User: What is the target, and where does the binder sit on it?

Target sequence: MEIKVESINNNFCKLSYEDIEIIMMKENEYINATRLCSSRGRDILDWMSKESSVELINELDRINRSCNDYYDYRGIVLNVVSDSETSELYVHRDLILHISHWISPLFSLKVVKFINSYIQDSYQLEYELIHKKSLMDQLKEIILLNDDNNM

Starting minibinder: QDSGTLRFYGYIYKDDDDVEDGIVTFTIFVRLPGGTDVTLTIVADLDTGDITVDVTPSDPDIVITVDAELEKDPINPRAYLFRITLNWRRRQ

Expert: The target is FPV248, an uncharacterized protein from Fowlpox virus. Its site is an exposed strand flanked by loops and helices. The binder's first strand pairs with it through backbone hydrogen bonds to target Asn79 and Val81. All structures and binding effects here are predictions, not measurements.

User: Round 1 makes the binder mutations Y9P and Y13V. Tyr9 hydrogen-bonds to target Arg65, while Tyr13 bonds to target Glu27 and rests against Asn11, Phe12, Met25 and Val80. What happens to the interaction?

Expert: It is predicted to hold, so the starting design remains the current lead. Both side-chain hydrogen bonds go, but Val13 still touches target Asn11 and Phe12. The backbone pairing survives, which may be what matters most.

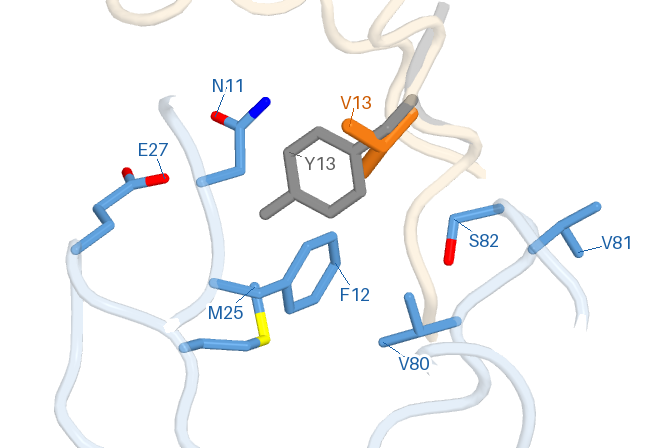
Y13V near target Asn11 and Phe12, with the old side chain gray, the new one orange and target residues blue. Only one of the repeated predictions is pictured each time, with dashes for its possible hydrogen bonds; only those that persist from model to model count as bonds in the text.

User: Round 2 combines I12L, Y13N and N76H. Ile12 touches target Val81, Tyr13 covers target Phe12, and Asn76 hydrogen-bonds to target Asn11. Does the association weaken or strengthen?

Expert: It weakens greatly in the prediction. His76 bonds to target Glu27, but the binder shifts and Asn13 loses its backbone pairing. A small polar residue probably suits this largely hydrophobic patch poorly, though its effect is not isolated.

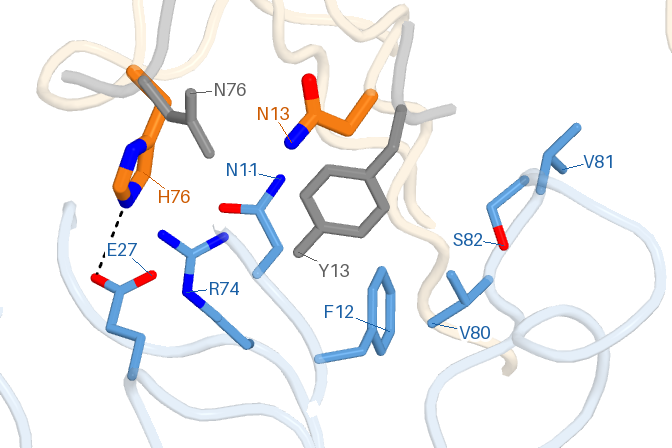
Y13N and N76H with target Asn11, Phe12 and Glu27.

User: Round 3 pairs Y11I with I75R. Tyr11 lies against target Met25, Arg74 and Leu78, and Ile75 has no lasting contact. What is your best estimate?

Expert: Binding is preserved, by this estimate, and the lead stays. Ile11 gives up the ring's packing but keeps the backbone bonds, while Arg75 hydrogen-bonds to target Tyr70. The ring seems dispensable.

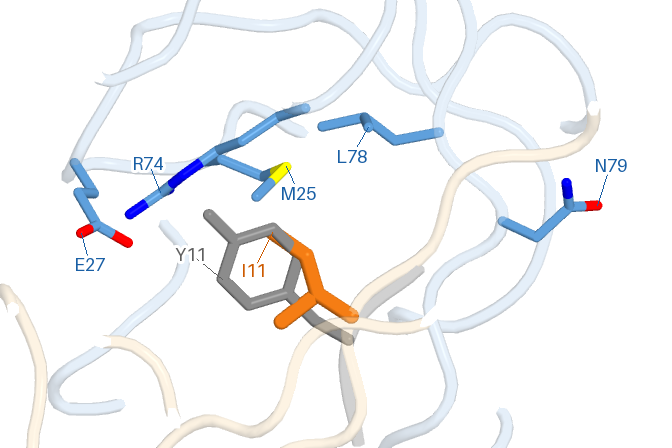
Y11I beside target Met25, Arg74 and Leu78.

User: Round 4 brings Y9I, I12Y and V24W. Tyr9 bonds to target Arg65, and Ile12 touches target Val81, which Val24 only grazes. How does predicted affinity change?

Expert: Predicted affinity falls sharply. Ile9 meets target Arg74 and Leu78 but not Arg65, Tyr12 stays on target Val81, and Trp24 finds no steady partner. Added bulk near Val81 may be awkward, but the contacts single out no cause.

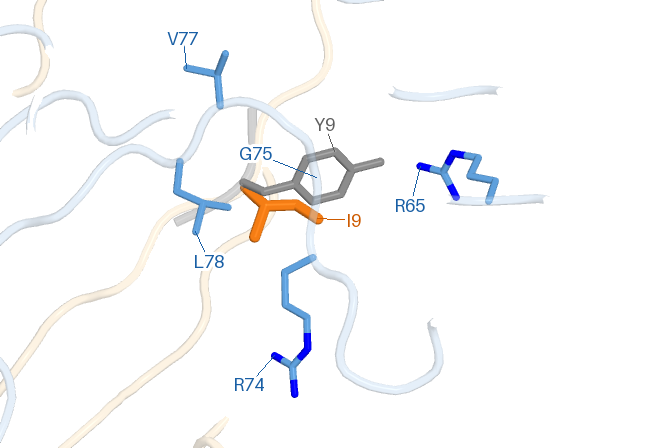
Y9I among target Arg65, Arg74 and Leu78.

User: Round 5 tries Y9F, G10D and Y13V. Both tyrosines pair with the target strand, and Gly10 brushes target Asn79. Would this bind less well than the current lead?

Expert: Yes, far less well by prediction. No reliable bound arrangement emerges, so there are no contacts to read. Replacing glycine with a charged side chain could disrupt the strand pairing.

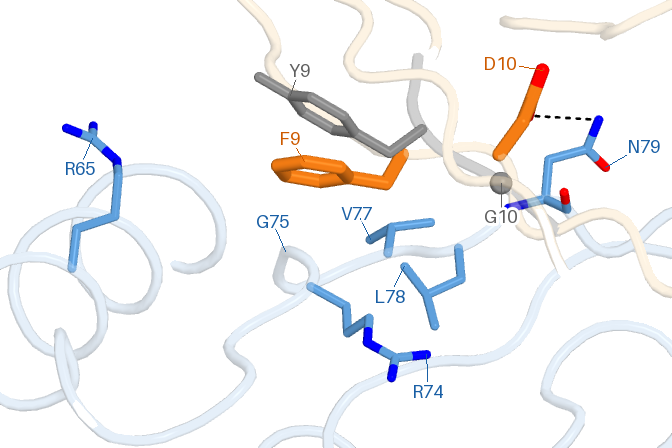
Y9F and G10D with target Arg65, Arg74 and Asn79.

User: Round 6 makes F29K and K72R. Phe29 skims target Leu45, and Lys72 has no stable contact. What do they do to the interaction?

Expert: Nothing notable; the modelled interaction holds and the lead is unchanged. Lys29 and Arg72 are as peripheral as the residues they replace, which probably explains the tolerance.

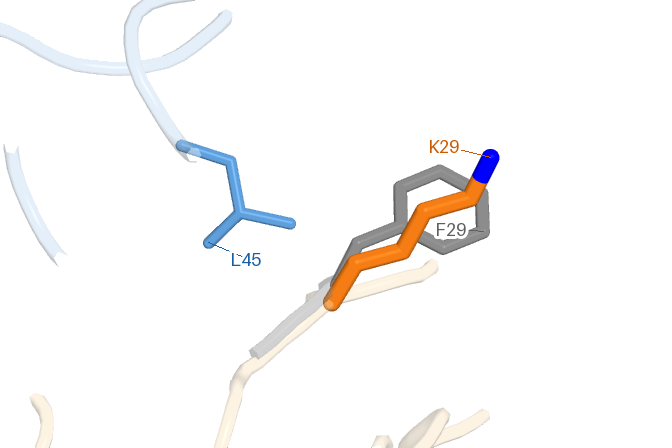
F29K next to target Leu45.

User: Round 7 joins Y9F and Y13V with R78N. The tyrosines bond to target Arg65 and Glu27, while binder Arg78 has no regular partner. Is the association weaker or stronger?

Expert: Neither, as computed, so the lead stays. Phe9 lies along target Tyr73, Arg74 and Gly75, Val13 touches target Asn11 and Phe12, and Asn78 remains free. Since round 5 shares both tyrosine mutations, G10D is the likely cause of that loss.

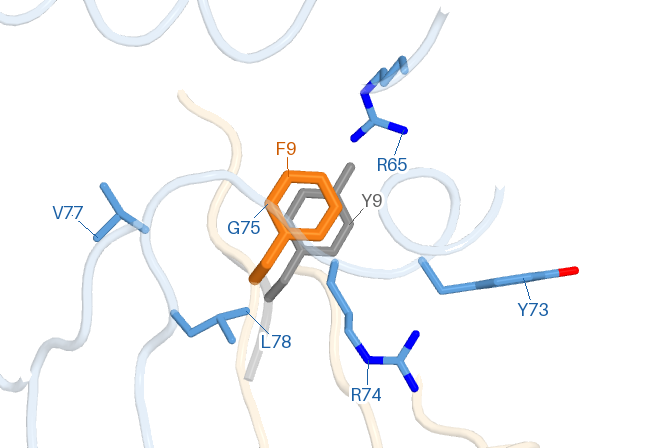
Y9F beside target Tyr73, Arg74 and Gly75.

User: Round 8 introduces V30S and V55P, in the binder's second and fourth strands. Neither valine steadily touches the target. Is binding strengthened, weakened or preserved?

Expert: Strengthened, by this estimate, and the variant becomes the current lead. Neither new residue engages the target, so contacts do not explain the gain. A subtle adjustment of the binder's fold is one possibility.

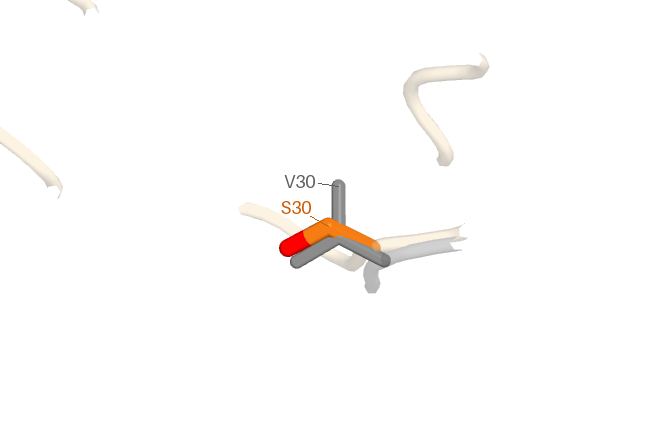
V30S, with no target residue close enough to draw.

User: Round 9 adds I28Y and I75K to that lead. Ile28 rests on target Asn79, and Ile75 has no firm contact. Describe the change in predicted affinity.

Expert: Predicted affinity falls. Tyr28 reaches target Leu89 as well as Asn79, while binder Tyr9 loses a hydrogen bond to Asn79. Lys75 forms a salt bridge with target Asp72 but sits near target Arg74. Crowding by the ring or repulsion between positive charges could be responsible.

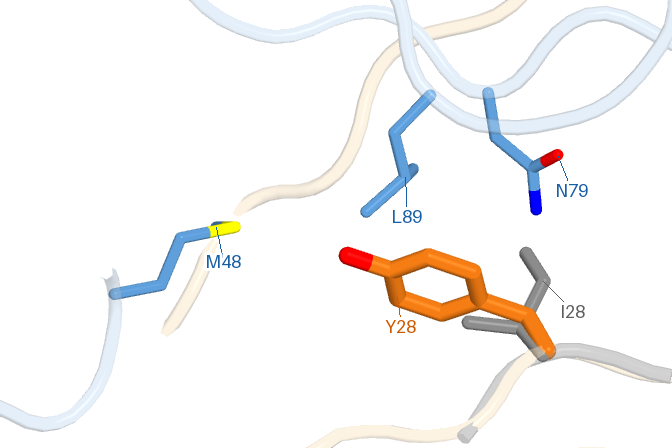
I28Y near target Met48, Asn79 and Leu89.

User: Round 10 tests F26M, F29Y and D73R. Phe26 touches target Val81, Phe29 grazes target Leu45, and Asp73 lies near the similarly charged target Glu27. Would it bind less well?

Expert: Yes, it is predicted to bind less well. Met26 keeps target Val81, Tyr29 leans on target Leu45, and Arg73 forms salt bridges with target Glu27 and Asp72. These look favorable, but packing lost elsewhere, at target Met25 and Asn79, offers no clear explanation either. Exposed salt bridges often gain little because they compete with water.

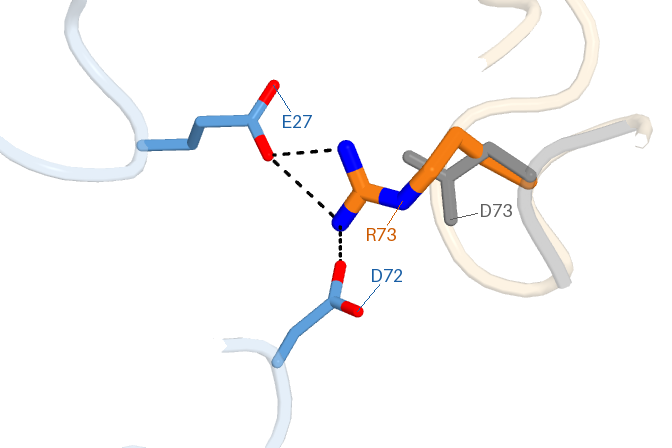
D73R with target Glu27 and Asp72.

User: Round 11 applies F26T and F29K to those same phenylalanines, near target Val81 and Leu45. What happens to the interaction?

Expert: It is expected to hold, leaving the lead in place. Thr26 still reaches target Val81, and Lys29 hardly meets target Leu45. Neither position appears to need a ring.

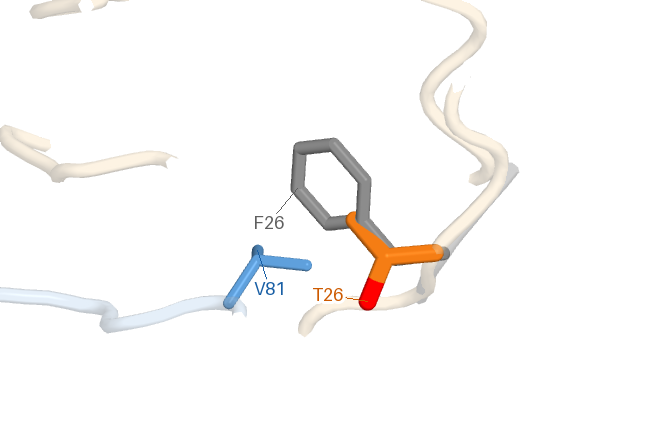
F26T against target Val81.

User: Round 12 uses Y11Q and F26I. In this lead Tyr11 contacts target Met25, Glu27 and Leu78, and Phe26 contacts target Val81. Do they weaken or strengthen the association?

Expert: They do neither in the prediction and are not kept. Gln11 hydrogen-bonds to target Glu27 and retains the strand pairing, while Ile26 covers target Val81. Position 11 again seems to work mainly through its backbone.

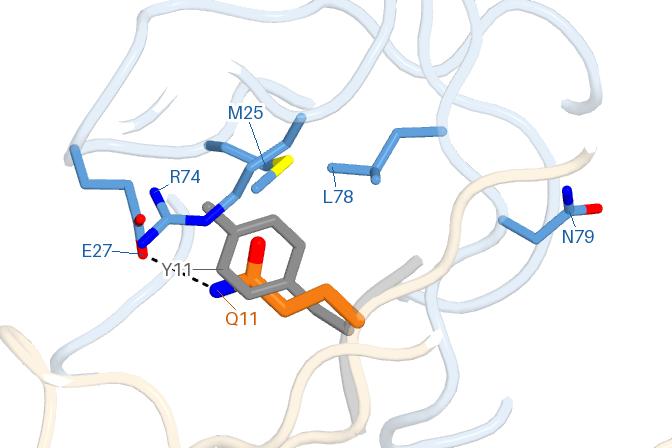
Y11Q near target Glu27 and Leu78.

User: Round 13 combines Y11I, D16L and R78D. Tyr11 has the contacts just described, while binder Asp16 and Arg78 sit in loops without steady partners. What is your estimate?

Expert: Binding strengthens, by this estimate, and all three mutations enter the current lead. Ile11 keeps the backbone bonds, Leu16 settles against target Val81 and Ser82, and Asp78 stays unengaged. Leucine plausibly extends the interface past the strand's end, although the three effects cannot be separated.

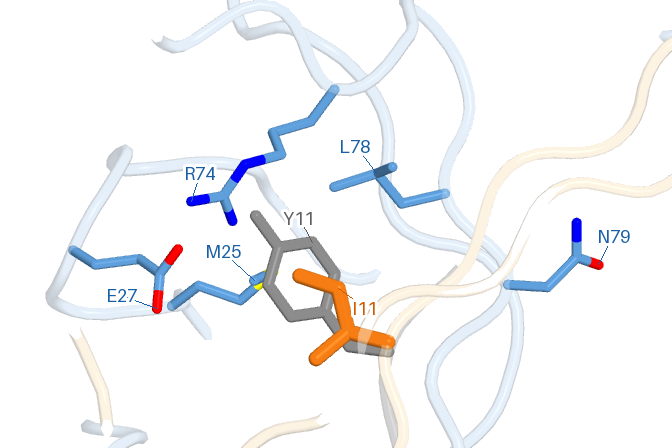
Y11I with target Met25, Leu78 and Asn79.

User: Round 14 makes I11H, D17Y and N76L. Ile11 pairs with the target strand, Asp17 has a backbone hydrogen bond to target Asp83 despite their matching charges, and Asn76 bonds to target Asn11. How does predicted affinity respond?

Expert: Predicted affinity holds steady, so the lead stands. His11 touches target Met25 and Leu78, Tyr17 meets target Val81 and Ser82, and Leu76 meets target Glu27. The added packing may simply offset the lost polar contacts.

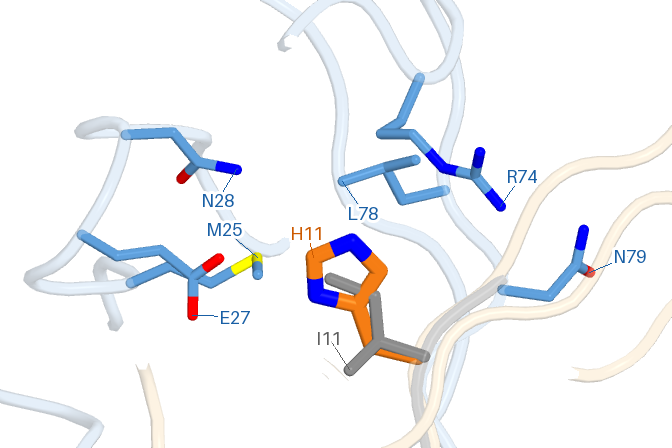
I11H beside target Met25 and Leu78.

User: Round 15 tries I12L and L16P. Ile12 rests on target Val81, and Leu16 on target Val81 and Ser82. Would this bind less well than the current lead?

Expert: No, about as well by prediction, and the lead stays. Leu12 keeps its contact, as suits a similar aliphatic residue. Pro16 loses its packing, which suggests that leucine's contacts are not the whole explanation for round 13.

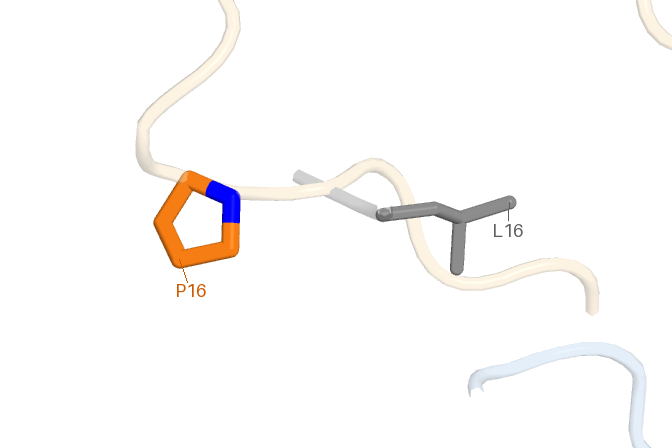
L16P, with the old binder laid onto the new pose and no target residue near enough to draw.

User: Round 16 brings Y9L, Y13I and V24W. Tyr9 now lies along target Tyr73 through Gly75, Tyr13 touches target Asn11, Phe12, Val80 and Ser82, and Val24 skims target Val81. What do they do to the interaction?

Expert: The computed interaction holds, with no change of lead. Leu9 keeps its backbone bonds, Ile13 retains target Asn11 and Phe12, and Trp24 leans on target Val81. Tolerance at positions 9 and 24 makes I12Y the likeliest culprit in round 4, though the background differs.

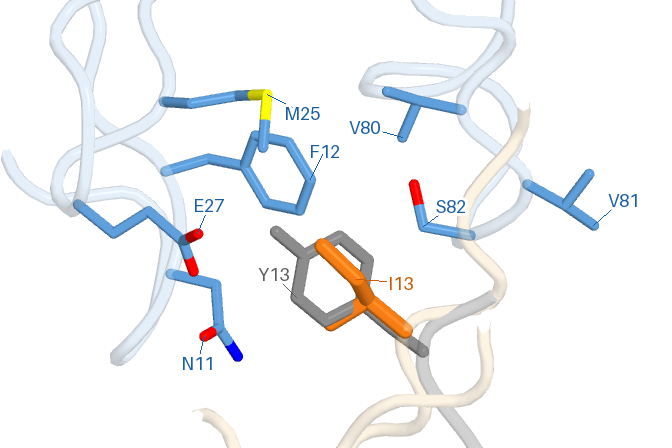
Y13I near target Asn11, Phe12 and Val80.

User: Round 17 pairs D17A with F29K. Asp17 sits by the negatively charged target Asp83, and Phe29 brushes target Leu45. Does the association weaken or strengthen?

Expert: It is predicted to strengthen slightly, and both mutations join the current lead. Ala17 touches target Val81, while Lys29 stays marginal. Binder Leu16 gains packing with target Asn9 and Phe12 and a backbone bond to target Asp83. Relieving charge repulsion may let the loop settle, though D17A is not tested alone.

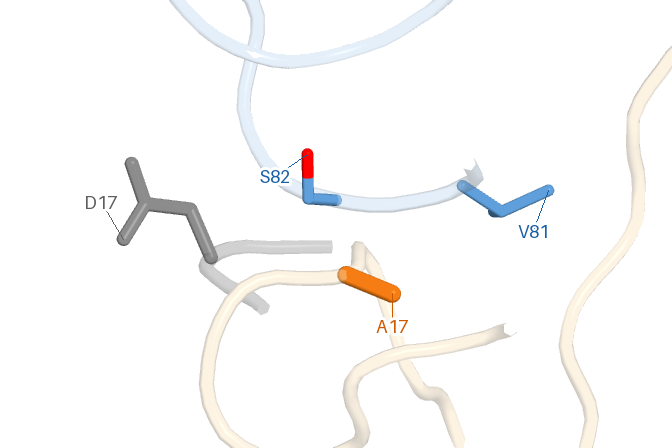
D17A near target Val81 and Ser82, with the old binder laid onto the new pose.

User: Round 18 tests Y9E, I28N and N76L. Tyr9 touches target Arg74 and Gly75, Ile28 touches target Asn79, and Asn76 bonds to target Asn11. What is your best estimate for binding?

Expert: It is preserved, by this estimate, and the lead remains. Glu9 keeps the backbone bonds, Asn28 hydrogen-bonds to target Asn79, and Leu76 meets target Glu27. An amide partner for Asn79 can apparently stand in for packing.

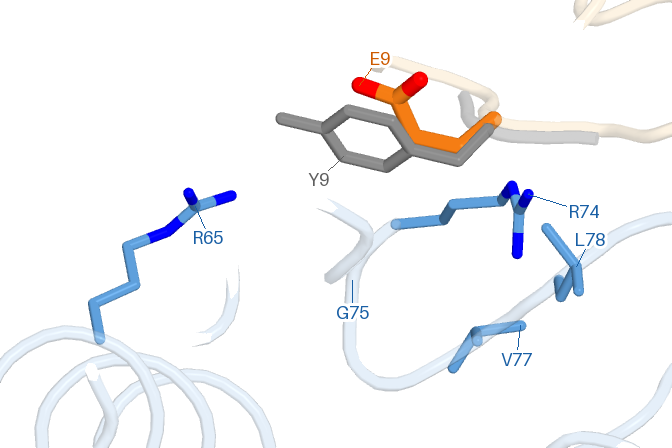
Y9E among target Arg65, Arg74 and Gly75.

User: Round 19 makes L16K, A17I and R31Q. Leu16 contacts target Asn9, Phe12 and Ser82, Ala17 contacts target Val81, and Arg31 has a salt bridge to target Asp46 and a hydrogen bond to target Ser49. How does predicted affinity change?

Expert: Predicted affinity holds steady, so these are not kept. Lys16 retains the packing and adds hydrogen bonds to target Asn10 and Asn11, and Ile17 extends to target Ser82. Gln31 loses both polar contacts, so gains and losses may cancel.

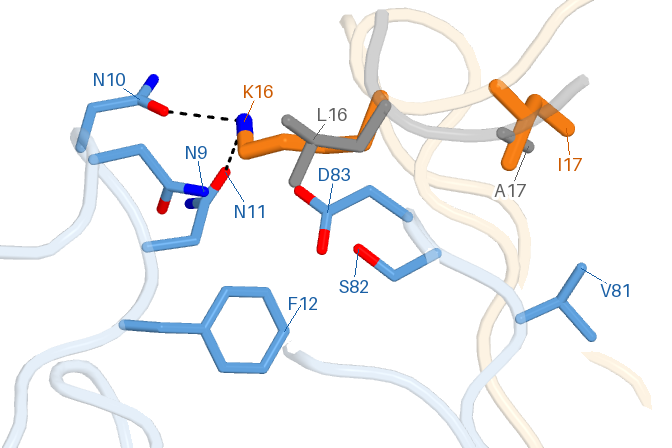
L16K and A17I with target Asn10, Asn11, Phe12 and Ser82.

User: Which design ranks best overall?

Expert: The lead from round 17, which carries Y11I, D16L, D17A, F29K, V30S, V55P and R78D. It is predicted to bind far better than the start, and its interface is modelled with confidence.

Its sequence: QDSGTLRFYGIIYKDLADVEDGIVTFTIKSRLPGGTDVTLTIVADLDTGDITVDPTPSDPDIVITVDAELEKDPINPDAYLFRITLNWRRRQ

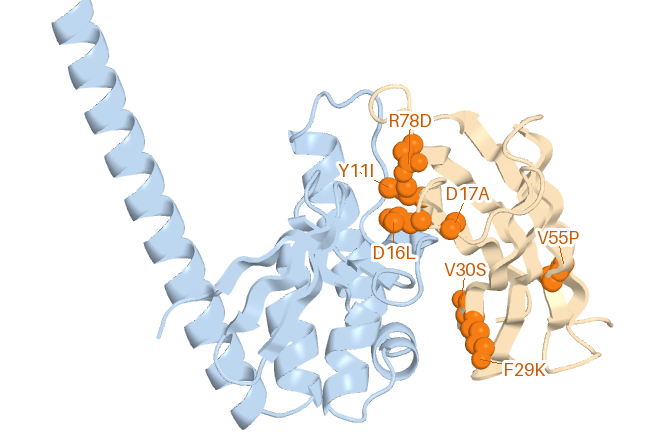
The whole final complex, with the target pale blue, the binder pale orange and side chains that differ from the start as orange spheres.

User: What does this target want from a binder?

Expert: The predictions favor intact backbone pairing between binder positions 9, 11 and 13 and target Asn79 and Val81. Positions 9 and 11 accept varied side chains. Position 13 seems to need a hydrophobic surface against target Phe12, which tyrosine, valine or isoleucine can supply.

Around that strand, they favor isoleucine or leucine at binder position 12, and accept phenylalanine, isoleucine or threonine at 26, both facing target Val81. Position 28 suits a modest side chain beside target Asn79. In the loop following the first strand, the best design has Leu16 and Ala17 in place of aspartates near target Asp83. Binder Ser30 and Pro55 help as a pair, without steady target contacts.

The predictions argue against aspartate at binder position 10, asparagine at 13 and, more tentatively, tyrosine at 12 or 28, all inferred from combined mutations. They also caution against trusting added salt bridges, since variants that gain them can still rank lower.